# Designing a nanobody against MutL

The target is the DNA mismatch repair protein MutL from Bacillota, possibly a single domain of it.

Target sequence: MEILPKERVISANARKRYELIGQVFNTYWIFTYEDKLYFADQHAAHEKVNYERMLANYKEHKVYKQQTSPPIVISLSAEEDETLQKFRGYFDELGFEINDFGGREYTIHTVPLDLYRKDAKILFMEILDDLRLRGIKDTPDVIERVIASMACKASVKGGDAISREQMDTVLDELLTLNNPYHCPHGRPTIFSVSRTELERKFKRIVN

Starting nanobody, numbered sequentially along the chain: DVQLQASGGGSVQAGGSLRLSCVASQNTLHLMALGWYRQVPGSQRERVALISGDLIKYAGSVEGRFTISRDNAKNSIYLQMNNLKPEDSAVYYCRAEDRNDYWGQGTQVTVSS

Every structure and outcome here is computed, and none has been measured.

## Step 1

Problem: In the binder's CDR2, L50 rests against the target's F101 and E105, and S52 against its V73. What do L50->V and S52->Y do to the starting design, our first template?

Solution: The variant ranks far worse and cannot be placed reliably. Valine may leave a gap, or tyrosine may crowd the interface.

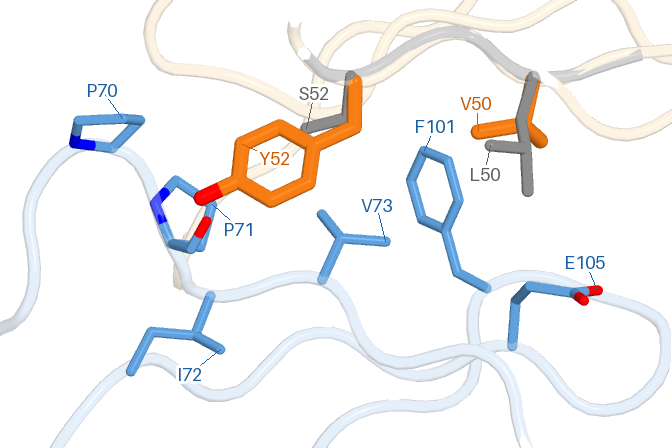
L50->V and S52->Y, laid onto the template's pose near target V73, F101 and E105, with old side chains gray, new ones orange and target residues blue. The close-ups each come from a single predicted structure, whose polar contacts are dashed; the description keeps to bonds found in a majority of the models.

## Step 2

Problem: What if the only swap is L50->S, at the leucine touching target F101 and E105?

Solution: This is a poorer predicted binder, with an uncertain pose. A small polar serine probably cannot cover the F101 ring as leucine does.

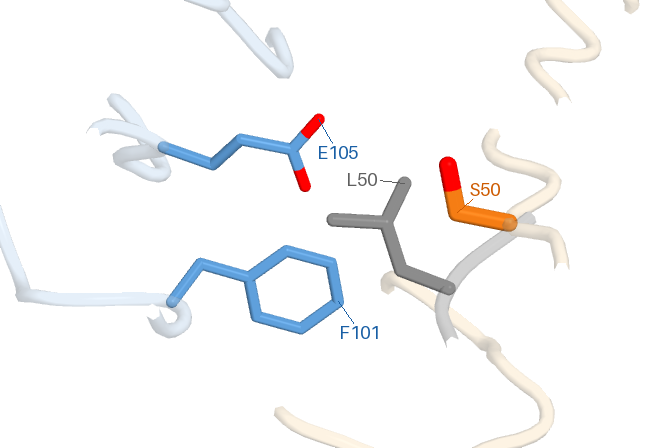
L50->S with target F101 and E105.

## Step 3

Problem: The binder's G35 in CDR1 grazes target F101, while D98 in CDR3 hydrogen-bonds through its backbone to target H109. How do G35->S and D98->V fare?

Solution: They rank far worse, and no dependable complex emerges. Serine may lack room, or branched valine may bend CDR3 differently.

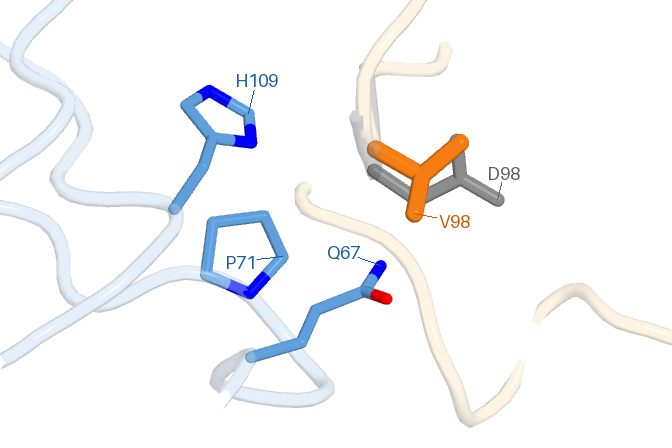
D98->V with target Q67, P71 and H109.

## Step 4

Problem: Does D98->N, which keeps the shape but drops the charge, affect the backbone bond to target H109?

Solution: The variant is a better predicted binder and becomes the template, although N98 now only brushes H109. The binder's R95 replaces Y37 in bonding to the target's F101 backbone, and L50 reaches V73, while some CDR3 packing against H109 and Q67 is lost. These shifts do not clearly explain the gain.

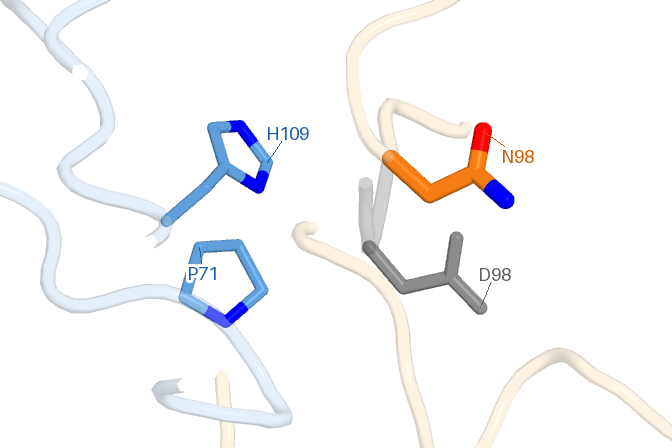
D98->N with target P71 and H109.

## Step 5

Problem: The binder's K57 in CDR2 forms a salt bridge with target E105 and a hydrogen bond to S75. Its E97 in CDR3 hydrogen-bonds to target N99, T107 and H109 and touches F101. What follows from K57->F and E97->R?

Solution: The ranking is far worse, with no trustworthy pose. Phenylalanine cannot form the salt bridge, and arginine reverses a charge in a closely surrounded spot. Either could be responsible.

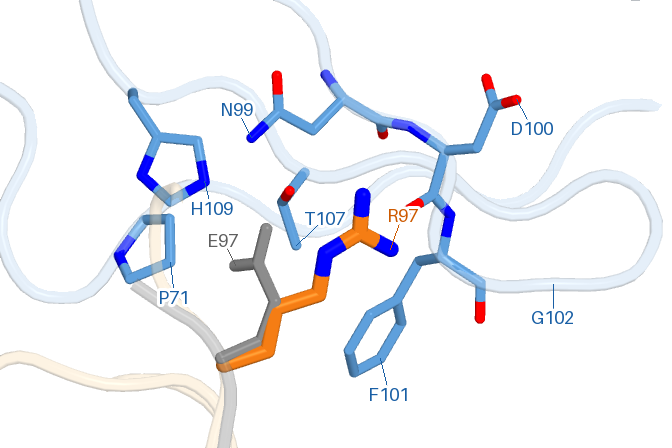
E97->R, laid onto the template's pose near target N99, F101, T107 and H109.

## Step 6

Problem: The binder's L55 in CDR2 leans on target V73. What does L55->Y change?

Solution: The design ranks about the same, so the template stays. Tyrosine keeps the V73 contact, and the binder's K57 settles against target S75. Either side chain seems able to cover the valine.

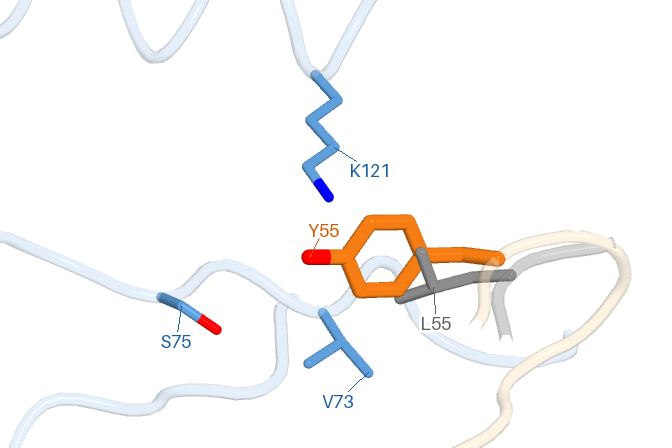
L55->Y with target V73, S75 and K121.

## Step 7

Problem: In CDR1, the binder's L31 skims the target loop of S69, P70 and P71. What comes of L31->F?

Solution: A far poorer predicted binder results, and its placement is doubtful. The rigid ring may not fit beside this proline-rich loop.

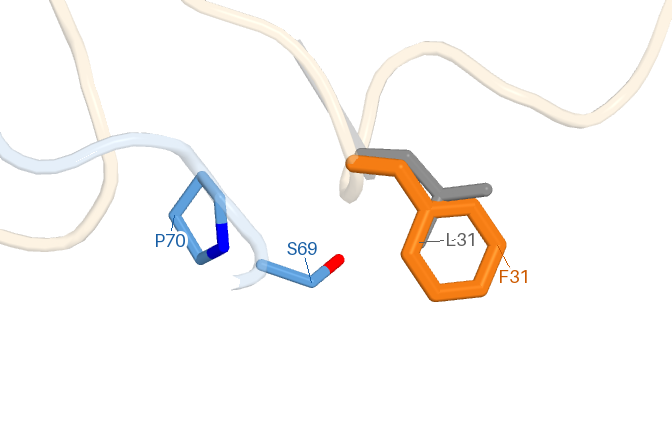
L31->F with target S69 and P70.

## Step 8

Problem: In the current template, S52 hydrogen-bonds to the backbone of target P71, and L55 touches V73. How do S52->D and L55->I compare?

Solution: The pair ranks far worse and yields no convincing complex. A charge probably suits the nonpolar P71 and V73 badly, though isoleucine's different branching could also matter.

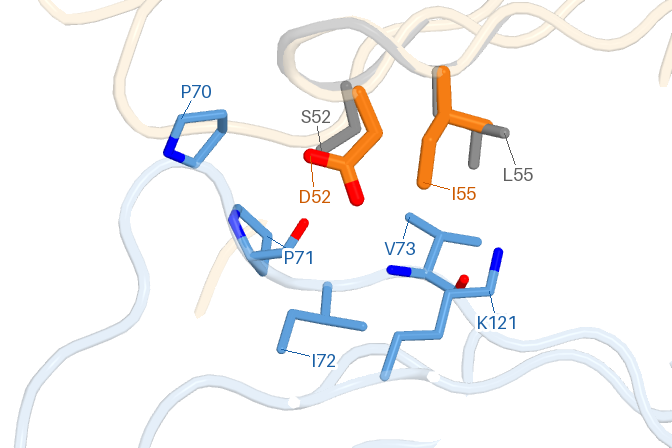
S52->D and L55->I, laid onto the template's pose near target P70, P71, I72 and V73.

## Step 9

Problem: Two arginines in the binder's CDR3 meet the target. R95 lies against F101 and bonds to its backbone. R99 hydrogen-bonds to Q67 and N99, touches H109 and forms a salt bridge with the target's E97. What about R95->K with R99->S?

Solution: Far worse is how this ranks, with the pose unresolved. Serine cannot make the salt bridge, and lysine lacks arginine's flat bonding group, so both may contribute.

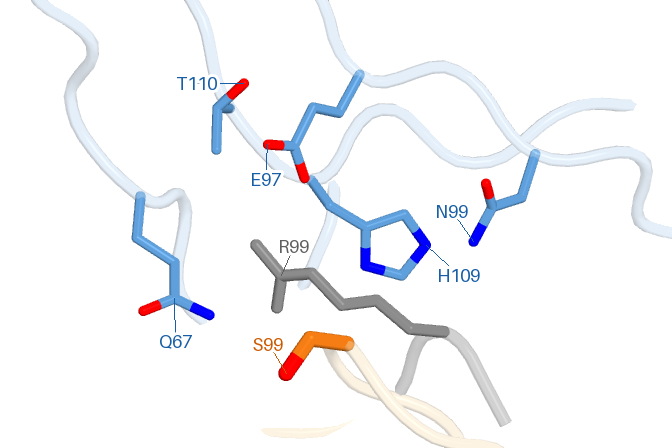
R99->S with target Q67, E97, N99 and H109.

## Step 10

Problem: The binder's S52 bonds to the target's P71 backbone, and its E97 to target N99, T107 and H109. What happens when S52->V and E97->L make both nonpolar?

Solution: The design ranks better, and both swaps enter the template. V52 nestles against P71 and V73, and L97 against N99, F101 and H109. The binder's framework residues Y37 and R47 take over from R95 in bonding to the F101 backbone. Nonpolar contact apparently outweighs the lost hydrogen bonds, but neither swap can be credited alone.

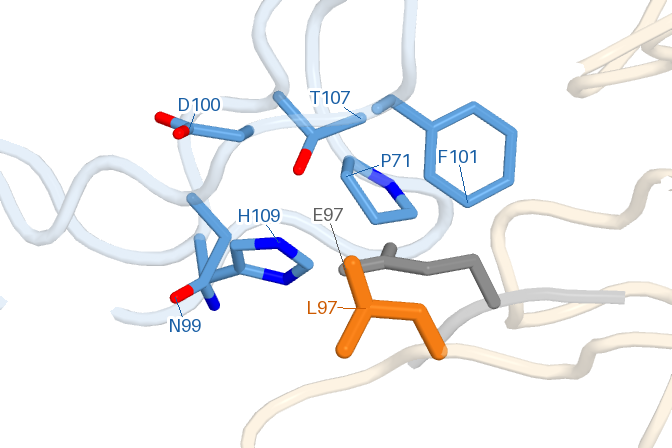
E97->L with target N99, F101, T107 and H109.

## Step 11

Problem: The binder's M32 in CDR1 sits at the fringe of target P70 and P71, and L55 still meets V73. Where do M32->W and L55->Y leave the design?

Solution: Its ranking is essentially unchanged, and neither swap is kept. W32 hardly reaches P71, so its bulk seems to add little. Y55 holds V73 and hydrogen-bonds to target S75, while the binder's R99 loses touch with T110.

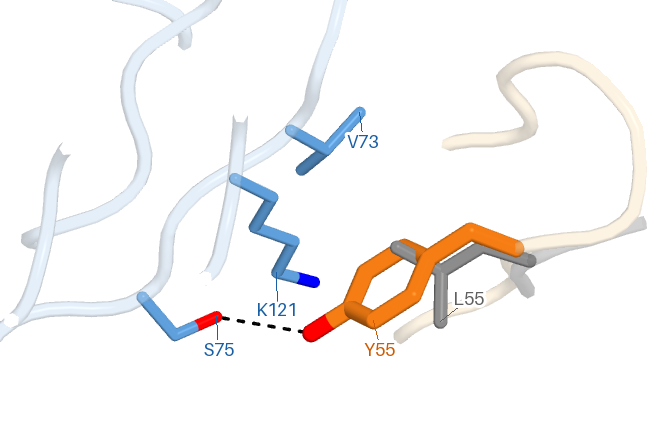
L55->Y with target V73, S75 and K121.

## Step 12

Problem: The binder's L50 contacts target F101 and E105, and L55 contacts V73. What is the effect of L50->M with L55->Y?

Solution: This better predicted binder becomes the template. M50 spans V73, F101 and E105, while Y55 stays on V73. Since L55->Y made little difference before, methionine's longer, flexible reach is the likelier cause, although it is not tested alone.

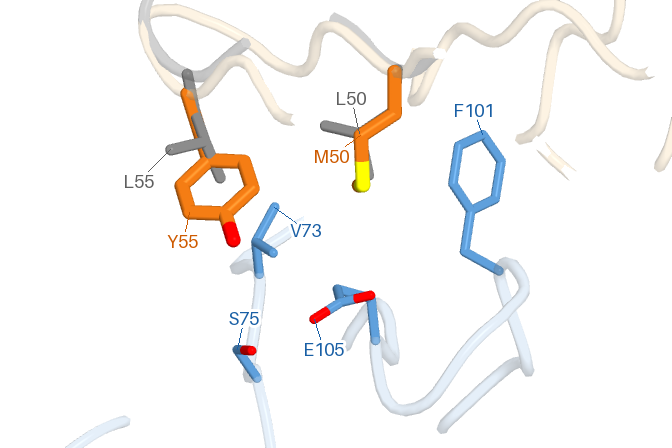
L50->M and L55->Y with target V73, S75, F101 and E105.

## Step 13

Problem: With the binder's G35 just short of target F101 and Y55 against V73, how do G35->R and Y55->H rank?

Solution: They rank far worse, leaving the binding mode uncertain. Arginine may be too large for the space beside F101, and histidine offers V73 a more polar surface.

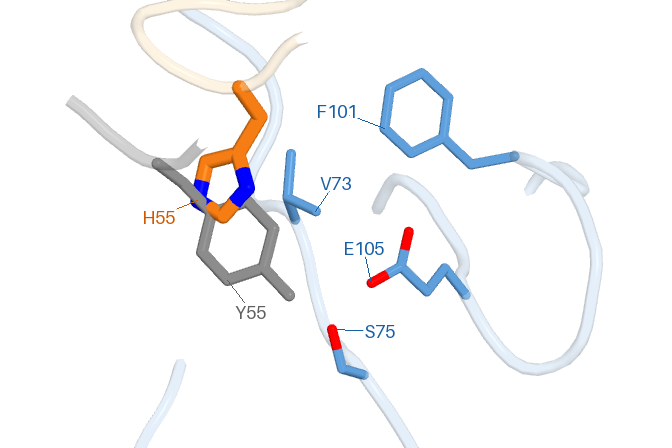
Y55->H with target V73, S75, F101 and E105.

## Step 14

Problem: In the binder's CDR1, A33 presses on target F101, and L34 only grazes it. What do A33->G and L34->F bring?

Solution: The result is a far poorer predicted binder. G33 makes only faint contact with P71 and F101, and F34 remains marginal, although the binder's V52 now reaches F101. Losing alanine's methyl may loosen the fit, or the larger F34 may disturb the nanobody's core.

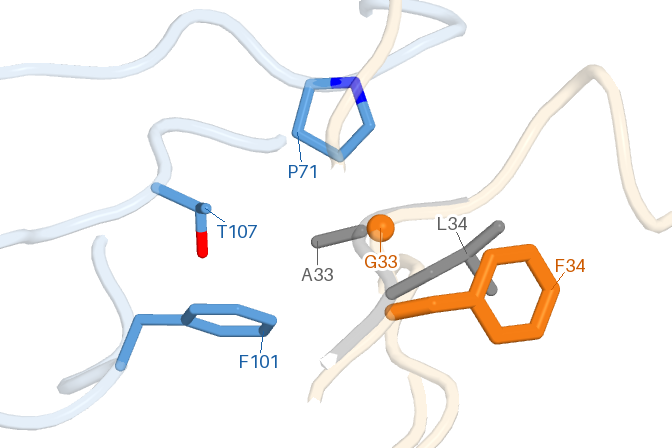
A33->G and L34->F with target P71, F101 and T107.

## Step 15

Problem: The binder's G35 is still only lightly in touch with target F101. What does G35->V do alone?

Solution: It ranks far worse. V35 does contact F101, but the binder's A33 shifts from F101 to P71, and Y37 and R47 lose their bonds to the backbones of F101 and G102, respectively. Valine seems to take space the target's ring needs, which would also fit the serine and arginine variants.

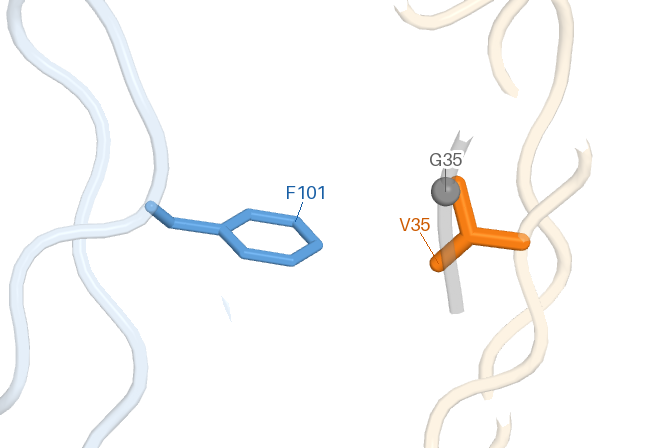
G35->V with target F101.

## What the predictions favor

The best design is the template from step 12, carrying L50->M, S52->V, L55->Y, E97->L and D98->N. It ranks far better than the start, and its interface is predicted with confidence.

Final sequence: DVQLQASGGGSVQAGGSLRLSCVASQNTLHLMALGWYRQVPGSQRERVAMIVGDYIKYAGSVEGRFTISRDNAKNSIYLQMNNLKPEDSAVYYCRALNRNDYWGQGTQVTVSS

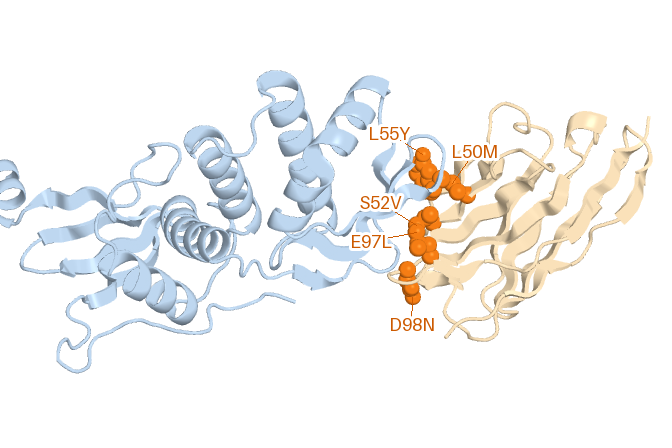
The final complex, with the target pale blue, the binder pale orange and the changed side chains as orange spheres.

The predictions favor a close fit around target F101. The binder's A33, M50, L97, R47 and R95 surround it, G35 leaves it room, and Y37 and R47 bond to its backbone. Target P71 and V73 suit nonpolar partners: a compact valine at binder position 52, a long methionine at 50, and leucine or tyrosine at 55.

Around this center, the favored design pairs the binder's R47 and K57 with target E105, and its R99 with target E97. Neutral asparagine is preferred to aspartate at binder position 98, beside target H109.

The predictions argue against valine at binder position 35, serine at 50 and phenylalanine at 31. With less certainty, because these swaps came in pairs, they also discourage other side chains at 35, glycine at 33, a bulky or charged residue at 52, arginine at 97, and removing the salt bridges made by K57 and R99.